# Mutating a nanobody against a DUF7574 protein

The target is a DUF7574 domain-containing protein from an unclassified Akonivirus.

Target sequence: MDIKELLSEDLDWVEVIDVDLGGGYDWDEFHAWYSPSQRVFYYASDSGCSCNSFGMFFNTVSDFQVTTDRPTLMKAITEWFDQTYNKRPSELVEALHKINAFDVRKASETPDPRRYKNIVLYENE

Starting nanobody, numbered sequentially along the chain: QVQLQESGGGLVQAGGSLRLSCAASGRTDSDGAMGWFRQAPGKEREFVATILLINGVTYYTDSVKGRFTISRDNAKNTVYLQMNSLKPDDTAVYYCAATNDLSGRLSSESSYDYWGQGTQVTVSS

Structure prediction before any mutation:
Amino acid sequence: MDIKELLSEDLDWVEVIDVDLGGGYDWDEFHAWYSPSQRVFYYASDSGCSCNSFGMFFNTVSDFQVTTDRPTLMKAITEWFDQTYNKRPSELVEALHKINAFDVRKASETPDPRRYKNIVLYENE
Amino acid sequence: QVQLQESGGGLVQAGGSLRLSCAASGRTDSDGAMGWFRQAPGKEREFVATILLINGVTYYTDSVKGRFTISRDNAKNTVYLQMNSLKPDDTAVYYCAATNDLSGRLSSESSYDYWGQGTQVTVSS
Repeated sequence: MDIKELLSEDLDWVEVIDVDLGGGYDWDEFHAWYSPSQRVFYYASDSGCSCNSFGMFFNTVSDFQVTTDRPTLMKAITEWFDQTYNKRPSELVEALHKINAFDVRKASETPDPRRYKNIVLYENE
Repeated sequence: QVQLQESGGGLVQAGGSLRLSCAASGRTDSDGAMGWFRQAPGKEREFVATILLINGVTYYTDSVKGRFTISRDNAKNTVYLQMNSLKPDDTAVYYCAATNDLSGRLSSESSYDYWGQGTQVTVSS
């Protein structure tokens, strides 16, 4: 899911995880991102049927949950998983691995213009 | 236990400015947040703005972006809401809200554990 298009904003959010445990006509999704400029994680979960989709109720940044640390994010997805209808434990394990392996230092490293003066700044955006 | 006291409300003409203050007494936690909600006559209380205590990141509802600024006093448990370019639609009772552990949505009343008694803001046309 492209969060910039969903929120109609120019966000710097980097995807951390995207999990859907739905089946058939149902969906049950947990999504998380990291903002390098703000140094916070954003996350949200929702569920529904073929009549709607994730993101229908997320129109602004304030509709999301936020945390500054991974343990809170891991607890959140574990609690969401505990309540899901289609429990697939391998998907939780994989998501926890992705959260644990997510490198906030690399996501937080913005090229310093003075350090990389000869690297092209993209102007056509 | 945290106690919140708002101040700074009043009557102002459209286009004017007001600054609300919220002083917190008691223990606050760096993992928490402080913010503002408002309730206009005949409407449900709605999210206005919040600030994370650990890193100062701010969030706003769309209707106040660019006009309102939330800030905190680094030395005190006090937050401010600077309200510029006020409109009659901003007329409401403004409530300060706080939590020591923000684990829900930024815009949800249920994410905040402590509430002030409110201060009236009236914007005349």

All structures and binding outcomes here are computed predictions, not laboratory measurements.

## Trial 1: D31S/D101G/S103G/L106R

In the nanobody's CDR3, S103 hydrogen-bonded through its backbone to target Q65, while L106 lay against target S62 and V66 and paired backbones with F64. D31 (CDR1) and D101 (CDR3) had no stable contacts. With all four mutated, the predicted complex was weaker than the start, which remained the working design. No reliable pose emerged. Arginine may suit the greasy V66 poorly, but its effect was not isolated.

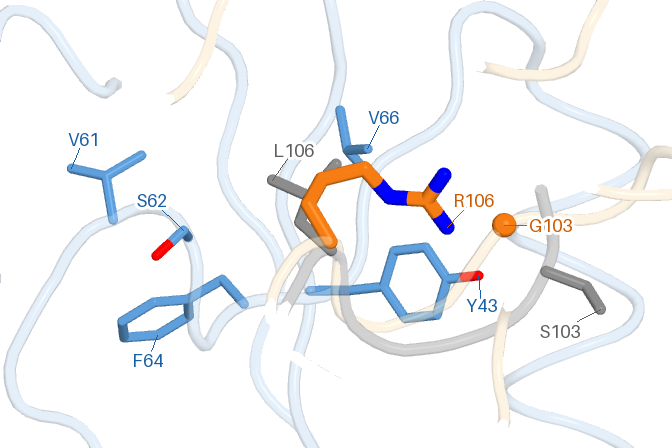
L106R and S103G near target S62, F64 and V66, with old side chains gray, new ones orange and target residues blue. Only one of the repeated predictions is pictured each time, with dashes for its possible hydrogen bonds; the text goes by what most predictions agree on, which may be fewer bonds.

## Trial 2: A33S/L52Q

L52, in CDR2, rested on target V66, and A33, in CDR1, made no lasting contact. The pair was flagged for a large predicted affinity loss, with no dependable placement. Both mutations add polarity, and glutamine plausibly covers valine less well than leucine does.

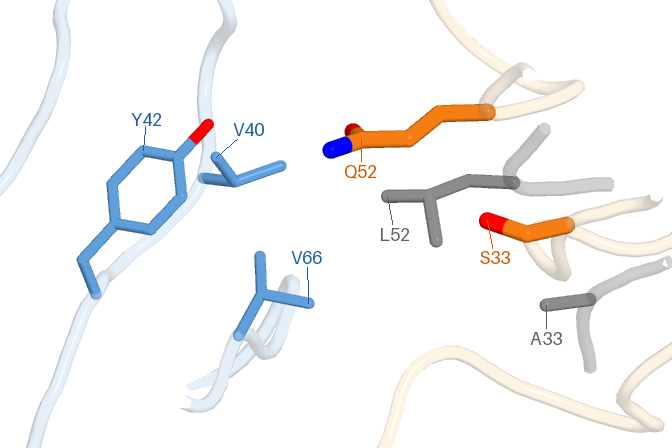
L52Q and A33S with target V40, Y42 and V66.

## Trial 3: I54L/S103Q/G104N/L106Y

I54, in CDR2, leaned on target T68, and G104 grazed target Q65 between S103 and L106. Introduced together, these mutations impaired predicted binding. L54 still met T68, and Q103 added a backbone hydrogen bond to target Y43. Y106 reached target V61, but the backbone pairing with F64 vanished, as did some packing by nanobody F47, Y59 and R105. Those losses may have outweighed the new hydrogen bonds.

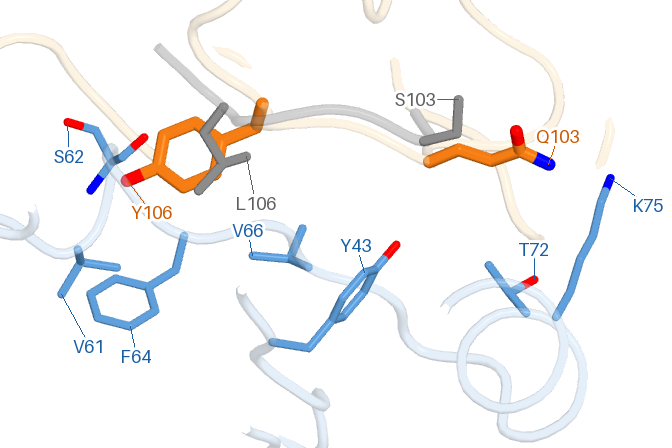
L106Y and S103Q among target Y43, V61, S62, F64 and V66.

## Trial 4: Y59S/R105P/L106V/S107E

Y59, in CDR2, hydrogen-bonded to target Y42 and packed against it and V61. In CDR3, R105 touched target F58 and D63, L106 covered V66, and S107 hydrogen-bonded to S62. The binder bearing these mutations was predicted to engage far less tightly than the working design. Its position was unresolved, perhaps because so many contacting side chains changed at once.

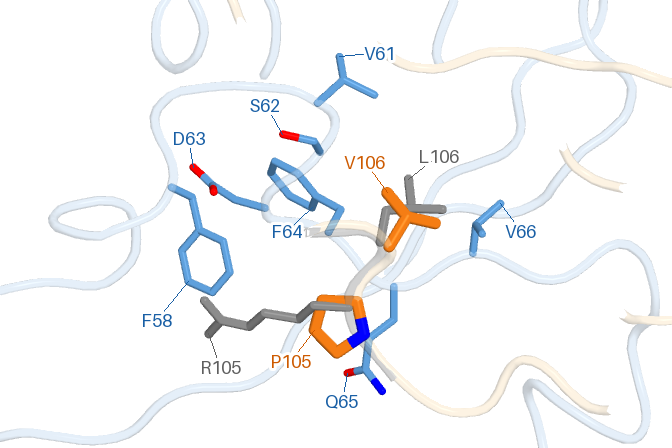
R105P and L106V laid onto the earlier pose, beside target F58, D63 and V66.

## Trial 5: V57Y

V57, in CDR2, sat against target Q38. Predicted affinity with tyrosine there was severely compromised, and no convincing complex formed. The ring may be too bulky for a site that accommodated valine.

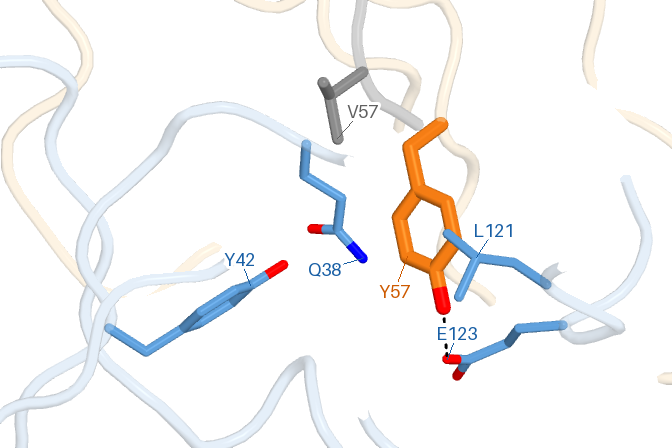
V57Y with target Q38, Y42, L121 and E123.

## Trial 6: L106G/S107L

These CDR3 neighbors held the target's S62–V66 stretch through packing and hydrogen bonds. The variant gave a large predicted loss and no trustworthy pose. Glycine strips away the cover for V66 and leucine removes serine's hydroxyl, so either could be responsible.

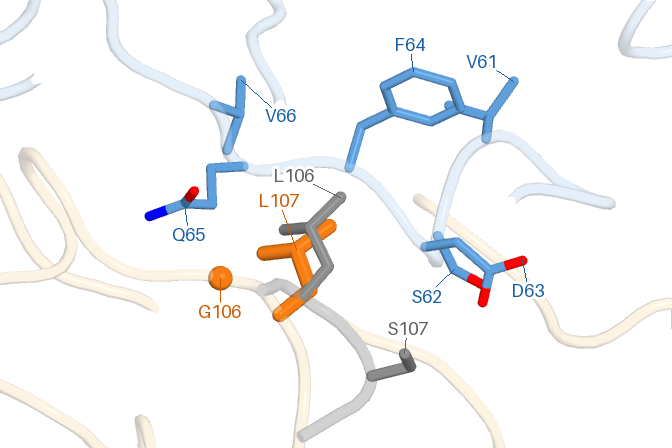
S107L and L106G laid onto the earlier pose, near target S62, F64 and V66.

## Trial 7: R105P

R105 lay across target F58 and D63. When proline alone was introduced, the modelled complex was weaker. P105 touched only target Q65, suggesting that its short ring could not replace the longer side chain's reach.

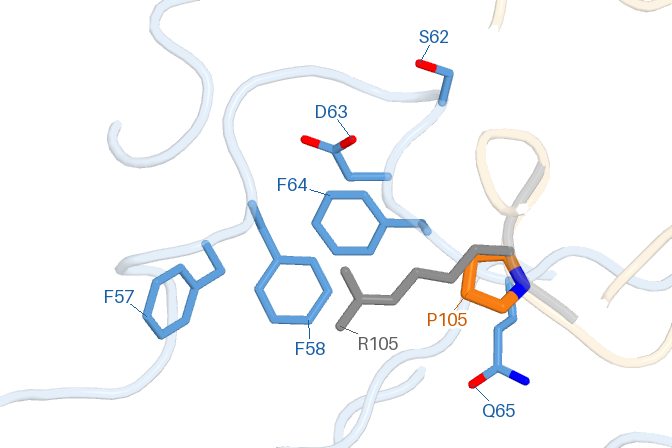
R105P beside target F58, D63 and Q65.

## Trial 8: G104F

G104 only brushed target Q65. Phenylalanine was flagged for a predicted affinity gain, and this became the working design. F104 packed against target V66 and paired backbones with it. Nanobody L102 gained a backbone hydrogen bond to target T67, while S103 traded its bond to Q65 for one to Y43. The loop appears to have settled more closely along this target strand.

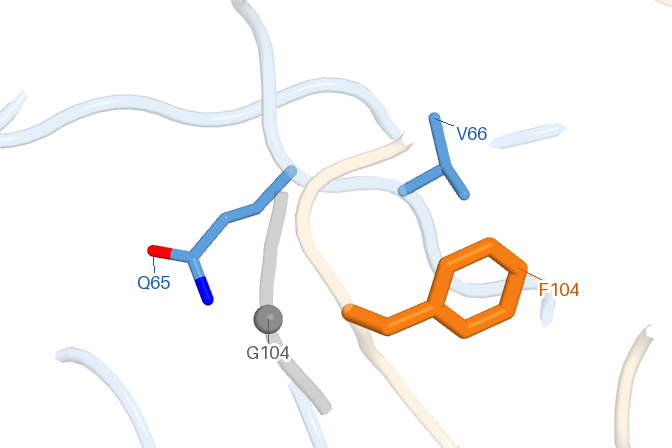
G104F next to target Q65 and V66.

## Trial 9: R105Y/S107N

R105 now packed on target D63 and hydrogen-bonded to its backbone, while S107 still held target S62. Introduced into the G104F binder, the pair improved predicted binding and was carried forward. The pose shifted: Y105 spread over target D63, F64 and Q65, N107 barely reached S62, and nanobody F47 and Y59 lost some packing. Tyrosine's broad face may explain the gain, though neither mutation was tried alone.

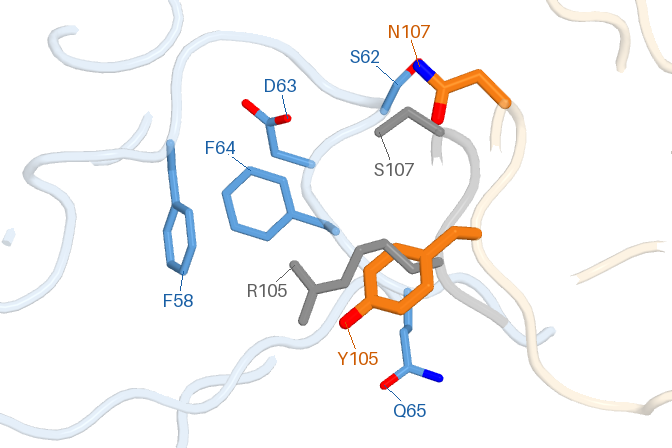
R105Y and S107N with target S62, D63, F64 and Q65.

## Trial 10: S103Q

S103 nestled against target Y43, hydrogen-bonding to it and to the backbone of V66. The binder bearing glutamine was expected to engage much less tightly than the working design, and it found no secure pose. In this loop arrangement, a longer side chain probably could not reproduce serine's close-range bonds.

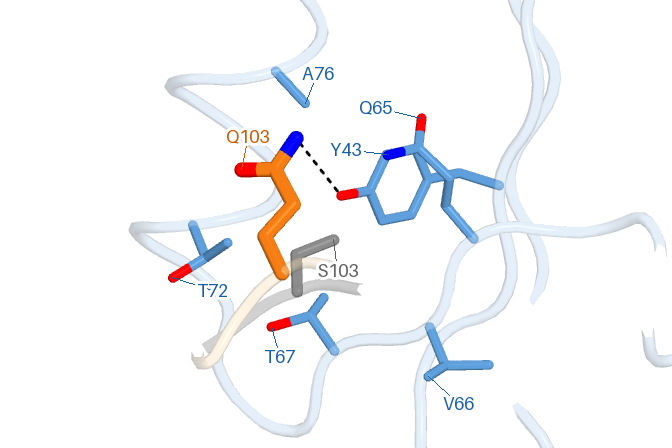
S103Q near target Y43, V66 and T72.

## Trial 11: N55Q

N55, in CDR2, hydrogen-bonded to the backbone of target Q38. Predicted affinity fell sharply with glutamine, leaving the placement uncertain. One extra carbon may have pushed the amide out of position in this setting.

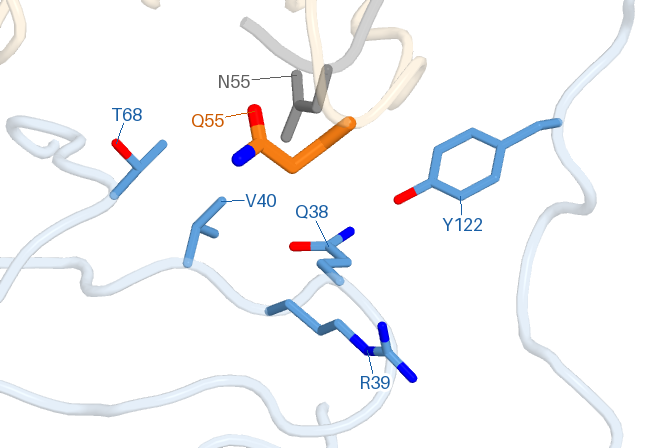
N55Q near target Q38, R39 and T68.

## Trial 12: S103V/F104G/Y105R/L106G

These CDR3 residues covered target Y43 and the D63–V66 stretch. Replacing all four produced a large predicted loss, without a credible pose. Removing two rings, a leucine and a hydroxyl together likely left too little to grip this surface.

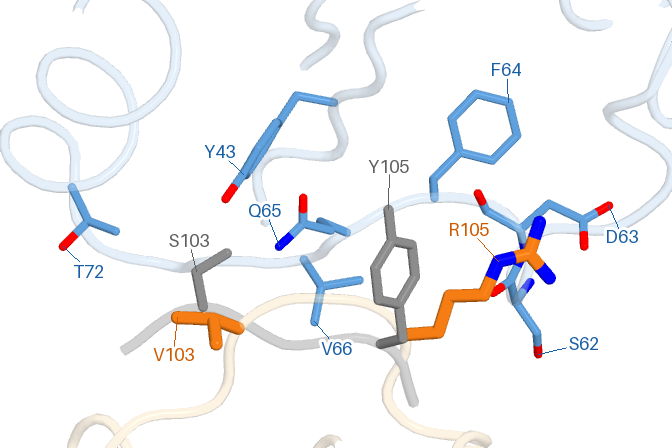
Y105R and S103V laid onto the earlier pose, by target Y43, D63, F64 and Q65.

## Trial 13: L102I

L102, in CDR3, packed against target T72 and made a backbone hydrogen bond to T67. With isoleucine, the predicted complex was far weaker and could not be placed reliably. Branching nearer the backbone may have strained this version of the loop, though the contacts offer no clear explanation.

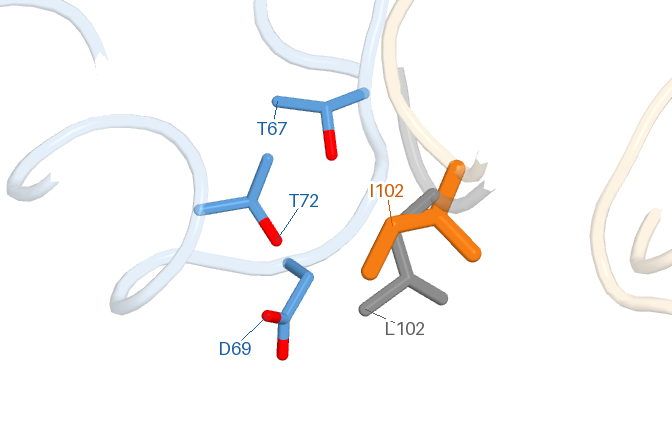
L102I with target T67, D69 and T72.

## Trial 14: N55Q/S103Q

N55 bonded to the target's Q38 backbone, and S103 to its Y43 and V66. The double glutamine drew a flag for a large predicted loss, again without a settled pose. Neither mutation rescued the other.

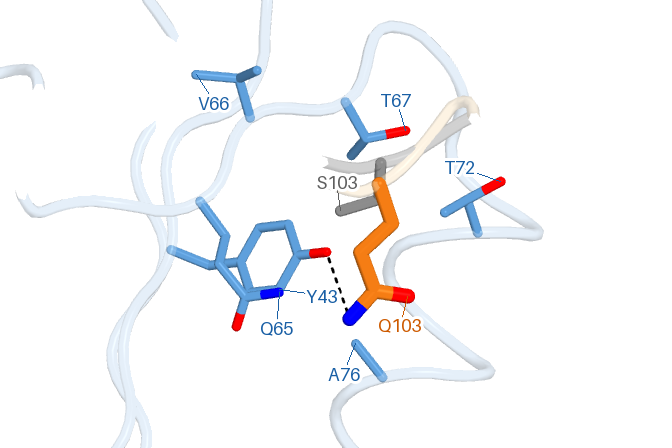
S103Q among target Y43, Q65, V66 and T72.

## Trial 15: F104G

F104 lay on target V66 and paired backbones with it. Restoring glycine in this binder greatly impaired predicted binding. The backbone pairing survived, but the pose moved: nanobody S103 lost target Y43, and L102 slid from target T72 to V66. The ring may have been helping to position its neighbors.

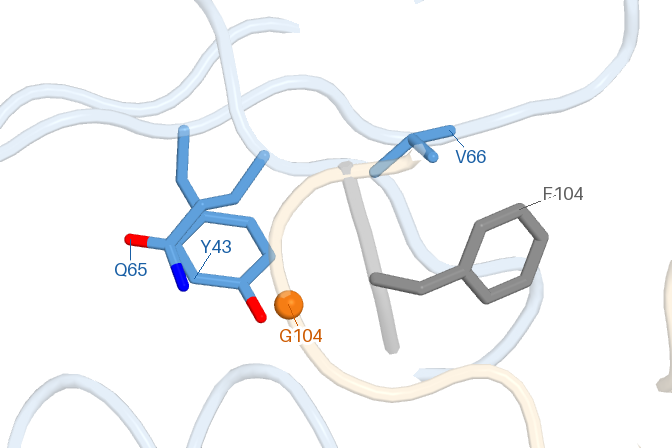
F104G with target Y43, Q65 and V66.

## Trial 16: N55Q/L102I/S103Q/F104G

This trial combined mutations at N55, which bonded to target Q38, and L102, S103 and F104, which held target T67, T72, Y43 and V66. The resulting binder was predicted to engage more tightly than the working design and replaced it, although each mutation alone had brought a large predicted loss.

Q55 now packed on target R39 and T68. I102 covered V66 and T68 while keeping the bond to T67, and Q103 made only glancing contacts. G104 kept its pairing with V66 and added a backbone bond to Y43. Elsewhere, nanobody T58 gained hydrogen bonds to the backbone of target K117, D101 bonded to target T72, and I54 left T68. The mutations seem to permit a different fit only in combination, so none earns the credit alone.

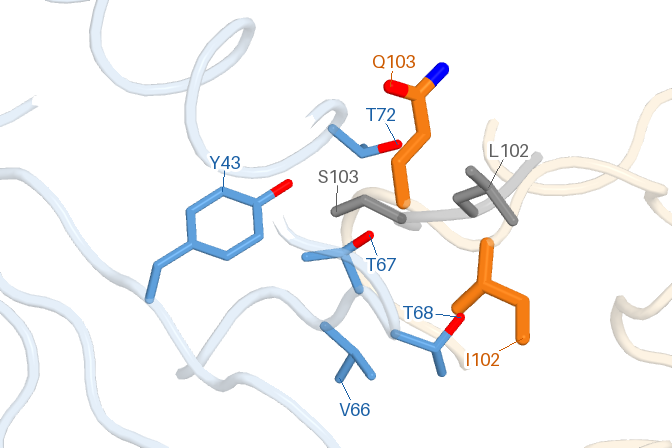
L102I and S103Q near target Y43, V66, T68 and T72, with the old binder laid onto the new pose.

## Trial 17: Y59I/D101S/N107L/S108Q

Y59 hydrogen-bonded to target Y42 and packed on I119 and L121, while D101 bonded to target T72. N107 touched target L121 and bonded to the Y122 backbone, and its CDR3 neighbor S108 had no stable contact. Predicted affinity was badly compromised, with no reliable pose, so the working design stayed. Three hydrogen-bonding side chains changed together, which may explain the drop.

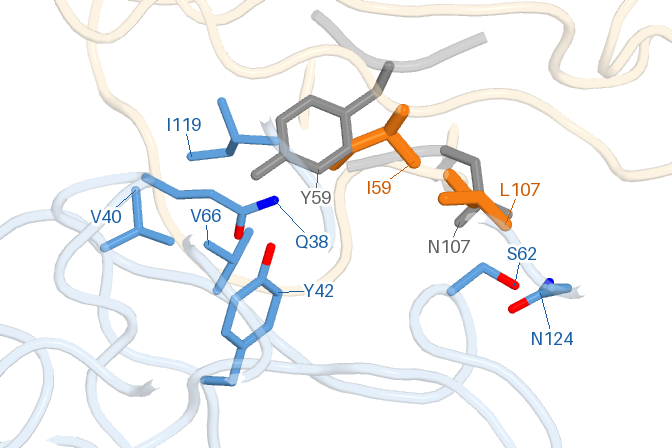
Y59I and N107L with target Y42, V66, I119 and N124.

## The final design

The best design came from trial 16 and carried N55Q/L102I/S103Q/R105Y/S107N, with position 104 back to glycine. It was predicted to bind far better than the start, with a confidently modelled interface.

Final sequence: QVQLQESGGGLVQAGGSLRLSCAASGRTDSDGAMGWFRQAPGKEREFVATILLIQGVTYYTDSVKGRFTISRDNAKNTVYLQMNSLKPDDTAVYYCAATNDIQGYLNSESSYDYWGQGTQVTVSS

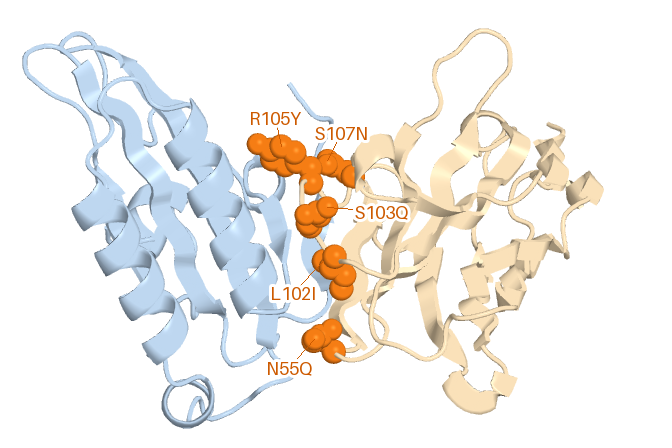
The whole final complex, with the target pale blue, the binder pale orange and side chains that differ from the start as orange spheres.

## What this target wants

The predictions favor a CDR3 that follows the target's D63–T68 stretch. Hydrophobic side chains at nanobody positions 102 and 106 cover target V66, tyrosine at 105 spans D63–Q65, and the backbones of 102 and 104 bond to T67 and V66. Nanobody D101 adds a polar contact with target T72.

They also favor a second grip on target K117–Y122. Nanobody T58 and Y60 pair backbones with this stretch, while F47, Y59 and N107 pack around target L121. Y59 also bonds to target Y42, making a ring with a hydroxyl a natural fit, and compact V57 sits between target Q38 and K117.

The predictions argue against tyrosine at nanobody position 57 and proline at 105. Less directly, since other mutations came along, they discourage replacing L52, Y59 or L106. Positions 55 and 102–104 are best treated as a set: N55, L102, S103 and F104 formed one favorable arrangement and Q55, I102, Q103 and G104 a better one, but every partial switch tried between them was predicted to bind far worse.